# A nanobody against the MGS-like domain of carbamoyl phosphate synthase

Let's begin with the surface our binder covers. It is made mostly of helices and their adjoining loops, and it offers a mixture of hydrophobic side chains, charged groups and exposed backbone. It belongs to our target, the MGS-like domain of the carbamoyl phosphate synthase large chain from Xylella fastidiosa.

Here is the target: IRAPQPGRAFVSVRDPDKKRVLPVVLALVERGFGVVATAGTYAWLQQNGVACEVVNKVAEGRPHVVDLIKNGEIVYIINTTEGRAAIADSFSIRREALQHCVTYSTTIAGAKALVNSLEFRGTGPVWSLQELHKELQV

And here is the starting binder, a nanobody of 119 residues: DVQLVESGGGLVQAGGSLRLSCAASGFTFEFATMYWGRQAPGKGREWVSGIYWKDDTTYYADSVKGRFTISRDNAKNTLYLQMNNLKPEDTALYYCARLIYGEPDKFYWGQGTQVTVSS

Modelled complex:
């Protein structure tokens, strides 16, 4: 499996997956990824300490996630909403990701395994005393 | 709604001990990186201690190492600061804080609990 490079990750998960995706998304942010999510996932992530951007589902109108994929703005996708009820939206996203060679995870376990394999590219959010001092000046 | 409510402050003689608590709600506490900060009267706010979301790795300011211990109980959604061998310079309003990842990273602060250490 080819590891994605840092950039923007699209995250859209079913309600049962929301708690389990949170540590995966935190690990992505610590590795330098930005996060874009559909409205329900966005609200969950915002509530749980991840600043991220919201994007429309395909059915909600443009601009939507497929537009971002076509424009080369998305480098990794976590989408667990695939199923009978979401066939049109999920197939469009998956088809466009394949055409643009965007790495795509459909399960939390798969996403966790992939993200854990990425090189840690910074000190992360656990601050040194110097970094904490900078925050206090604000 | 996110809430952080500190308690356990009070007046204590130098050399004494206090345990501060921070009750958290409205977010998944077990995956939050949490901190204690303090602000002495007429001084700027400074960081005291932190605990990392992933593995509970702890961090301490040099001025409190060996005297203060940060911990948490995820079942109770509560952050703690055990303060031993207190000194008059530890007198401050103590805040808990929750890290919010962003560009830049930001913090959600509680209202604070007062600790006063008499000579």
């Amino acid at each position: 499996i080819r590891a994605p490079q840092p950039g923007r990750a699209f995250v859209s998960v079913r309600d049962p997956d929301k708690k389990r995706v949170l540590p995966v998304v935190l690990a992505l942010v610590e590795r330098g990824f930005g996060v874009v999510a559909t409205a329900g996932t966005y609200a969950w992530l915002q509530q749980n300490g991840v600043a991220c951007e919201v994007v429309n589902k395909v059915a909600e109108g443009r601009p939507h996630v497929v537009d971002l994929i076509k424009n080369g703005e998305i480098v990794y996708i976590i989408n667990t909403t695939e199923g009978r009820a979401a066939i049109a939206d999920s197939f469009s996203i998956r088809r466009e990701a394949l055409q643009h060679c965007v790495t795509y995870s459909t399960t939390i376990a798969g996403a966790k395994a992939l993200v854990n394999s990425l090189e840690f590219r910074g000190t992360g959010p656990v601050w040194s005393l110097q970094e904490l001092h900078k925050e206090l000046q604000v | 709604d996110v809430q952080l409510v500190e308690s356990g402050g009070g007046l204590v003689q130098a050399g004494g001990s206090l345990r501060l608590s921070c009750a958290a709600s409205g977010f998944t506490f077990e995956f939050a990186t949490m901190y204690w900060g303090r602000q002495a009267p007429g001084k700027g706010r400074e960081w005291v201690s932190g605990i990392y979301w992933k593995d509970d790795t702890t961090y301490y300011a040099d001025s409190v190492k060996g005297r203060f211990t940060i911990s948490r109980d995820n079942a109770k959604n509560t952050l703690y600061l055990q303060m031993n061998n207190l000194k008059p310079e530890d007198t401050a309003l103590y805040y808990c804080a929750r890290l919010i990842y962003g560009e830049p990273d930001k913090f959600y602060w509680g209202q604070g609990t007062q600790v006063t250490v008499s000579s």

Every structure here, and every verdict on binding, is computed rather than measured. A script chooses the mutations, and each variant is built on the best binder so far, which I call the working design. Numbering runs sequentially along each chain, without an antibody scheme, and the nanobody's binding loops are CDR1, CDR2 and CDR3.

## D105P

Swapped into the starting design, D105P boosts predicted binding. The binder's Asp105, in CDR3, only grazes target Glu135, whereas proline rests against target Trp127 and Glu131. Binder Tyr59 and Trp109 also pick up packing contacts.

Proline probably suits this spot because it removes a negative charge near glutamates and offers a nonpolar ring to the tryptophan. We carry D105P forward.

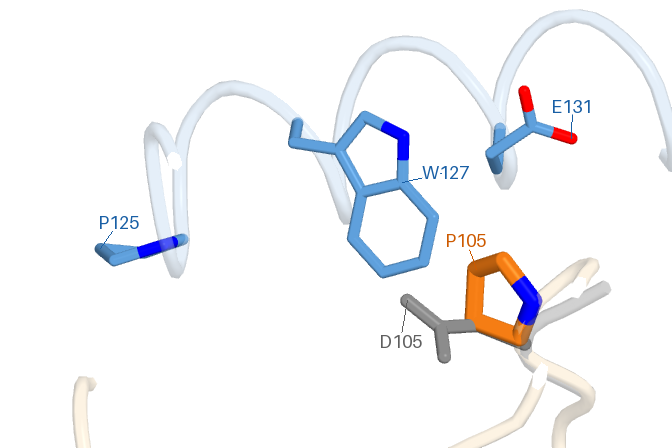
D105P near target Pro125, Trp127 and Glu131, with the old side chain gray, the new one orange and target residues blue. The close-ups each come from a single predicted structure, whose polar contacts are dashed; the discussion ignores those that don't recur across predictions.

## I100Y

The model says I100Y greatly weakens the interface. Ile100 of CDR3 lies against Gly49 in a target loop, and with tyrosine there the binder cannot be placed reliably. Packing on a glycine means sitting close to backbone, so my guess is that the larger ring has no room. Ile100 stays.

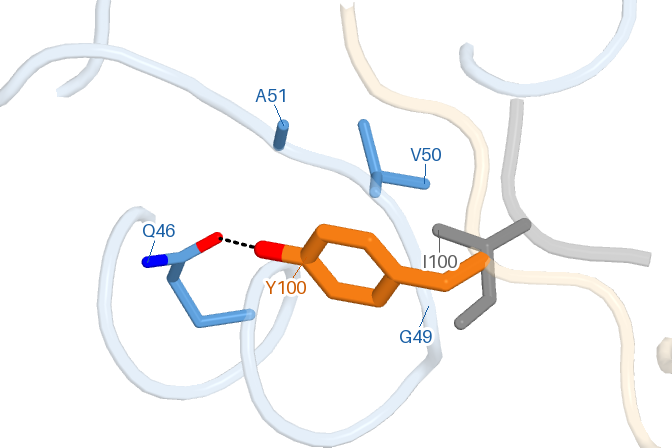
I100Y beside target Gln46, Gly49, Val50 and Ala51.

## R98H

The R98H variant is expected to lose affinity. Arg98, in CDR3, hydrogen bonds to the backbone of target Gln47. Histidine, apparently too short to do the same, merely brushes target Asn48 and Gly49. The salt bridge from binder Glu30 to target Lys19 also disappears. We keep the arginine.

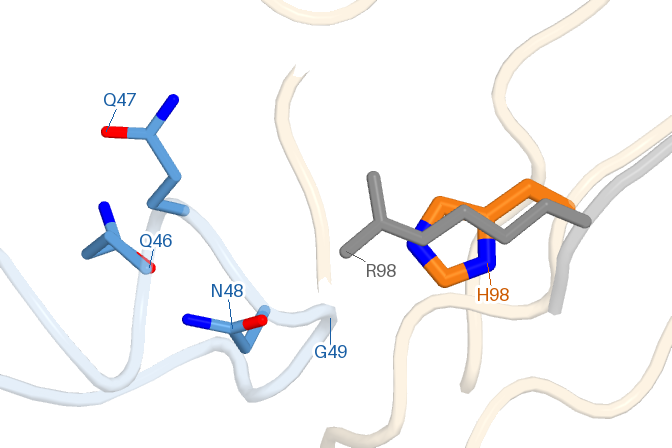
R98H with the target stretch from Gln46 to Gly49.

## Y52H

When introduced into this binder, Y52H has essentially no effect on computed binding. Tyr52, in CDR2, hydrogen bonds to target Glu30 and leans on that residue and Pro125. Histidine keeps the bond, adds one to the backbone of target Pro125 and touches Val126.

A smaller polar ring seems able to do much the same job. With nothing gained overall, the working design retains tyrosine.

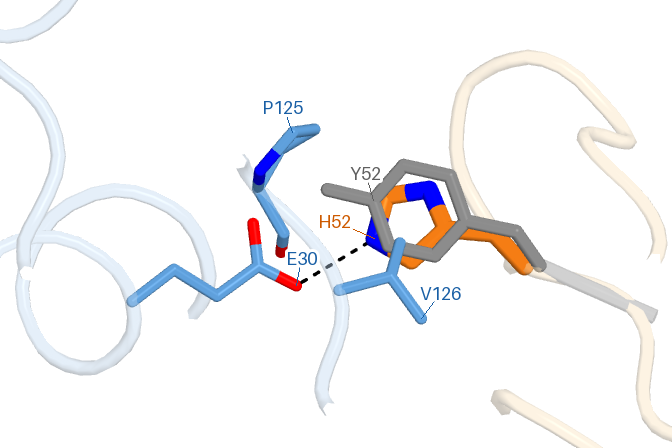
Y52H with target Glu30, Pro125 and Val126.

## W53L

Once W53L is made, the binder is predicted to grip the target far more loosely than the working design does. Trp53, in CDR2, spreads across Pro23, Leu26 and Glu30 on a target helix and hydrogen bonds to that glutamate.

The leucine variant yields no trustworthy arrangement to inspect. Leucine is hydrophobic, but it lacks the broad ring and its NH donor, and either loss could matter. The mutation is dropped.

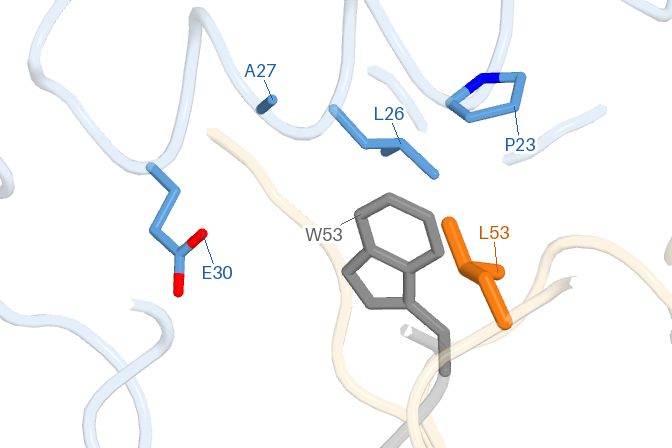
W53L facing target Pro23, Leu26, Ala27 and Glu30.

## Y101H

Swapped into the working design, Y101H leaves predicted binding about where it was. Tyr101 of CDR3 lies over target Leu26, Val29 and Glu30 and hydrogen bonds to the glutamate, while its backbone pairs with that of target Gly49 and Ala51.

Histidine gives up the glutamate but preserves the rest. Elsewhere, binder Trp109 gains a hydrogen bond to target Glu135, and the salt bridge to target Lys19 goes. The lost interactions may be dispensable, or the new one may compensate. We stay with Tyr101.

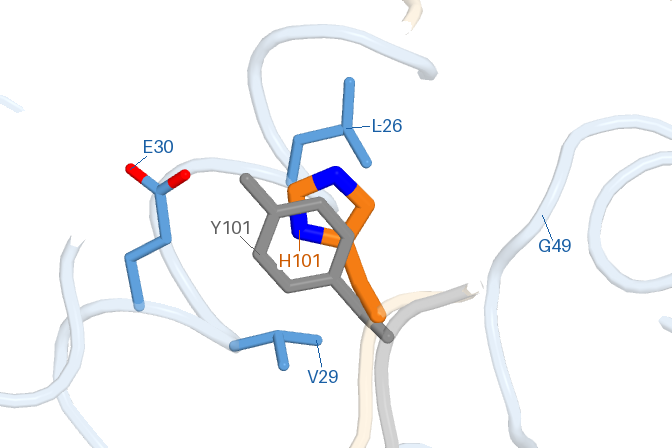
Y101H among target Leu26, Val29, Glu30 and Gly49.

## W53H

According to the model, W53H weakens the interface. Of the target residues that tryptophan covers, histidine reaches only Leu26, losing Pro23 and the hydrogen bond to Glu30. Binder Tyr35 finds new bonds to target backbone, evidently without making up the difference.

The setback is milder than with leucine, which suggests that a flat, polar ring is a partial substitute. Trp53 remains.

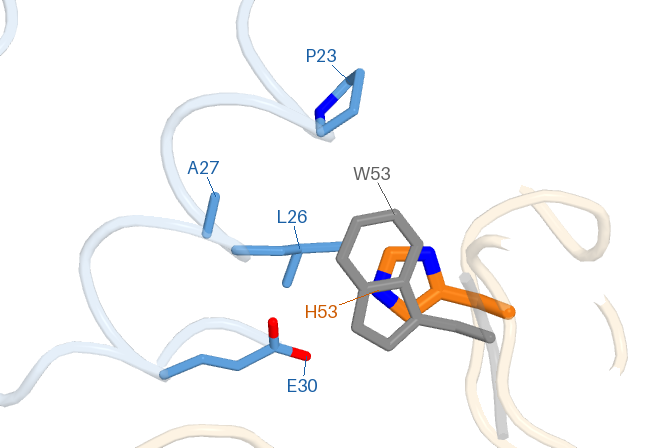
W53H alongside target Pro23, Leu26, Ala27 and Glu30.

## Y52R/K106E

The Y52R/K106E variant is predicted to lose a great deal of affinity. In CDR2, Arg52 replaces tyrosine's hydrogen bond to target Glu30 with a salt bridge, and its packing moves to target Val126. Position 106, in CDR3, has no lasting contact as either lysine or glutamate. The salt bridge to target Lys19 is lost, among other rearrangements.

The missing ring or the charge reversal could be responsible, and this variant cannot separate them. Neither mutation is kept.

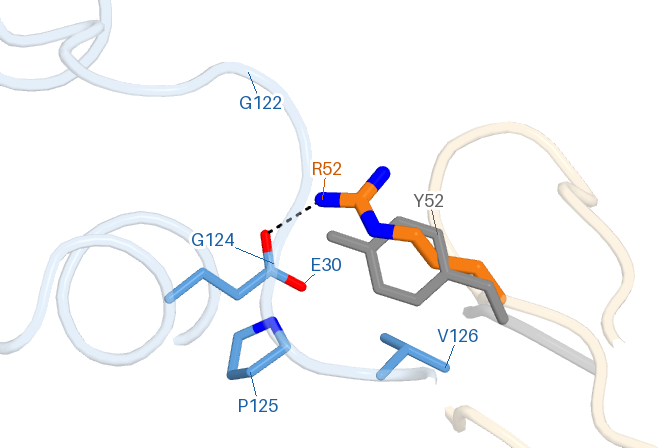
Y52R with target Glu30, Gly122, Gly124, Pro125 and Val126.

## Y101R

When introduced into this binder, Y101R severely impairs modelled binding. You might expect arginine to welcome the nearby target Glu30, yet no dependable binding geometry emerges. Since tyrosine and histidine both serve here, I infer that target Leu26 and Val29 prefer a ring to a long, flexible, charged chain. The working design is unchanged.

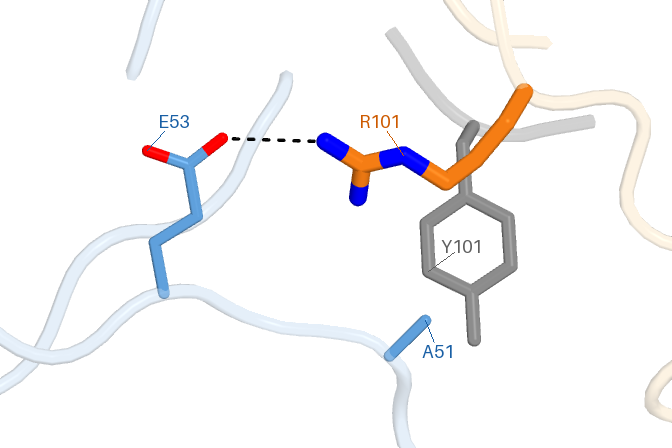
Y101R near target Ala51 and Glu53, with the old binder laid onto the new pose.

## W53S

With W53S made, the expected grip is much looser than the working design's. The binder's placement becomes uncertain, so we have only chemistry to go on. Serine can donate a hydrogen bond, but it is presumably much too small to cover target Pro23 and Leu26 while reaching Glu30. Tryptophan stays again.

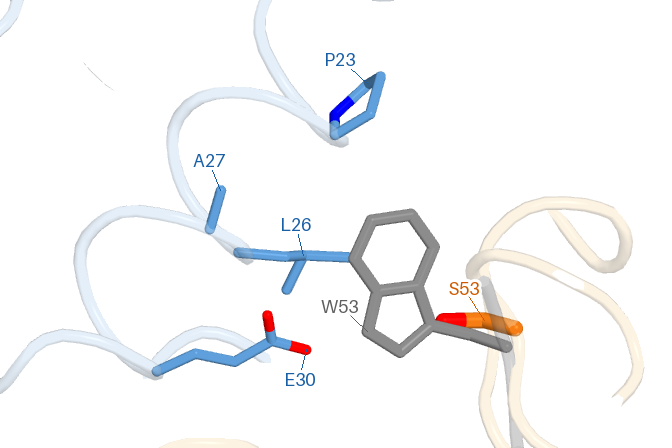
W53S opposite target Pro23, Leu26, Ala27 and Glu30.

## T28I

Swapped into the working design, T28I boosts computed binding. Thr28, in CDR1, touches target Leu22 and hydrogen bonds to target Asn48 through both side chain and backbone. Isoleucine forfeits the side-chain bond, keeps the backbone one, and nestles against target Leu22, Trp44 and Asn48.

Both residues branch at the beta carbon, so the loop can plausibly hold its shape while burying more nonpolar surface. T28I joins D105P in the working design.

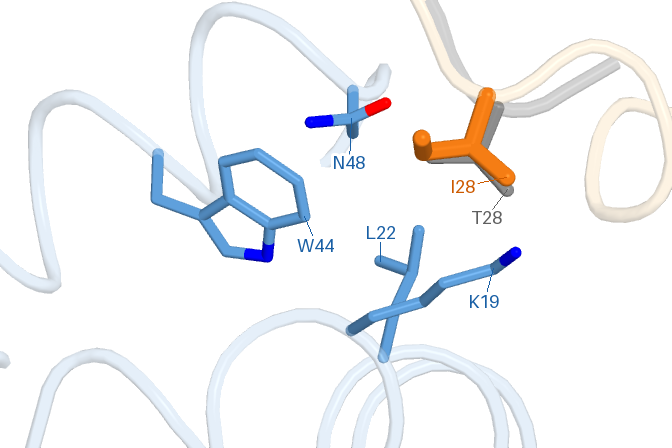
T28I with target Lys19, Leu22, Trp44 and Asn48.

## Y52R

The model says Y52R, on its own, weakens the interface. Arginine again forms a salt bridge with target Glu30, but tyrosine's packing against target Glu30, Pro125 and Val126 is gone. Binder Lys54 gains a salt bridge to target Glu119 as well, and still the variant falls behind.

Charged groups must shed water to pair up, so a salt bridge need not repay the loss of a well-seated ring. That may be what happens here, and we keep Tyr52.

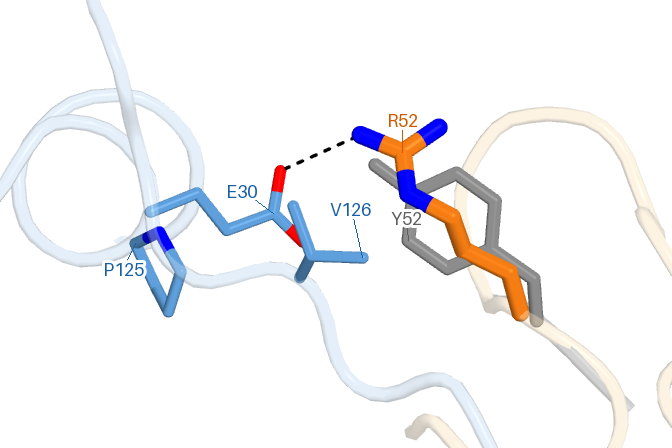
Y52R next to target Glu30, Pro125 and Val126.

## T33N/Y52R

The T33N/Y52R variant is expected to lose affinity sharply, and it has no convincing docked structure. It fares worse than Y52R alone on the same working design, so asparagine appears to add harm, at least alongside Arg52. Binder Thr33, in CDR1, makes no consistent contact with the target, so the contacts don't tell us why. Both mutations are set aside.

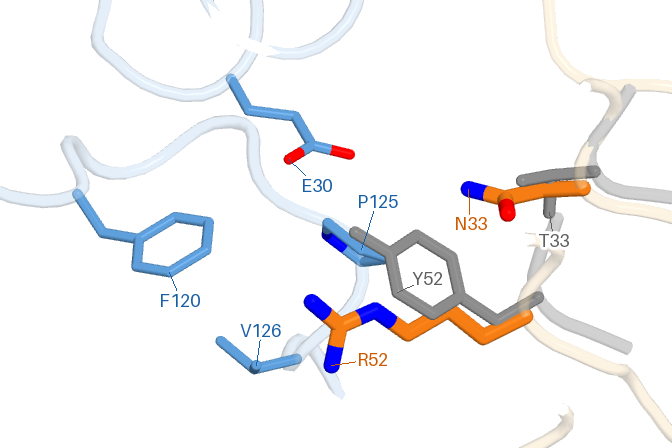
T33N/Y52R with target Glu30, Phe120, Pro125 and Val126.

## F31Y/F107K

When introduced into this binder, F31Y/F107K improves predicted binding. In CDR1, Tyr31 covers target Lys19, Leu22 and Pro23 just as phenylalanine does. In CDR3, the contact of Phe107 with target Leu132 gives way to one between Lys107 and target Leu136, presumably through lysine's hydrocarbon stem.

The whole binder also shifts. Its Tyr35 now meets target His133, its framework Trp47 meets target Gln137, and its Tyr52 trades target Pro125 for Leu129. The gain may come from this new seating, but we cannot credit either mutation alone. Both go forward.

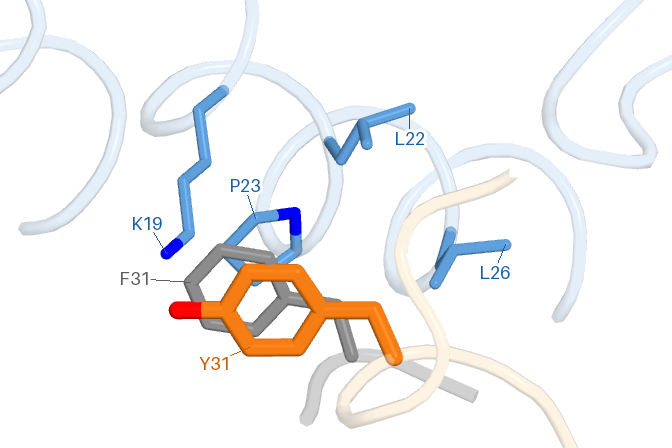
F31Y beside target Lys19, Leu22, Pro23 and Leu26.

## P105Y

Once P105Y is made, the binder is predicted to hold on about as tightly as the working design. Pro105 now sits against target Trp127, Leu132 and Leu136. Tyrosine keeps Trp127 and Leu132, while binder Tyr35 gains contacts with both leucines.

This hydrophobic patch seems to accept rings of quite different sizes, with no reward for the extra bulk. Proline stays.

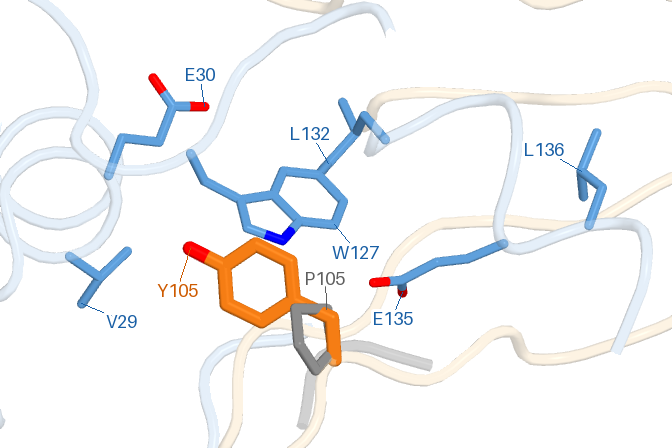
P105Y with target residues including Trp127, Leu132, Glu135 and Leu136.

## Y31F/Y101F

Swapped into the working design, Y31F/Y101F strongly impairs predicted binding. Each mutation removes just a hydroxyl. Binder Phe31 keeps the same neighbors, and Phe101 keeps its packing and backbone pairing but cannot hydrogen bond to target Glu30. The salt bridge to target Lys19 goes too, as does the packing of binder Tyr35 on target His133 and binder Trp47 on target Gln137.

It is tempting to blame the bond to Glu30, but Y101H loses it without cost in an earlier background. Either hydroxyl, or both, may help seat the binder. We keep both tyrosines.

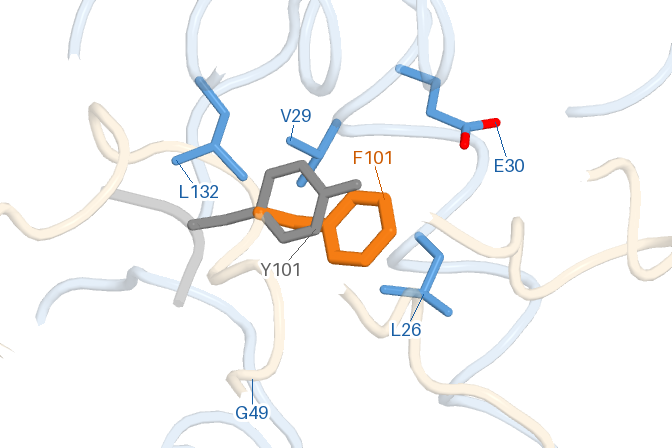
Y101F with target Leu26, Val29, Glu30, Gly49 and Leu132.

## T28I/F31Y/D105P/F107K

That leaves T28I/F31Y/D105P/F107K as the best design overall. It is predicted to bind far better than the starting nanobody, and its interface is modelled with confidence.

Here is its sequence: DVQLVESGGGLVQAGGSLRLSCAASGFIFEYATMYWGRQAPGKGREWVSGIYWKDDTTYYADSVKGRFTISRDNAKNTLYLQMNNLKPEDTALYYCARLIYGEPPKKYWGQGTQVTVSS

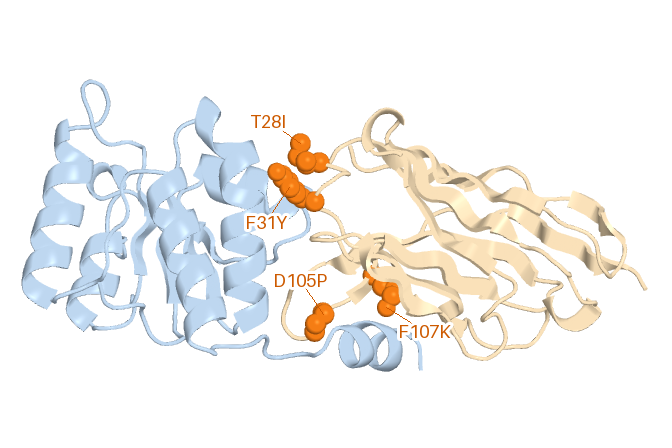
The final complex, with the target pale blue, the binder pale orange and the side chains that differ from the start as orange spheres.

So what does this target want? Along its helix bearing Pro23, Leu26, Val29 and Glu30, the predictions favor aromatic rings with a polar group: tryptophan at binder position 53, and tyrosine or histidine at 52 and 101. Near target Leu22 and Trp44 they favor hydrophobic isoleucine at 28. Against target Trp127 they favor an uncharged ring at 105, either proline or tyrosine. Binder Tyr31 and Lys107 are supported as a pair.

From target Gln47 to Ala51, the modelled interface relies largely on backbone, and favors the reach of binder Arg98, the fit of Ile100 and the main-chain pairing of residue 101.

The predictions advise against shrinking binder residue 53, putting tyrosine at 100 or histidine at 98, and stripping the hydroxyls from 31 and 101 together. They also advise against trading the ring at 52 or 101 for arginine, however inviting the target's Glu30 looks.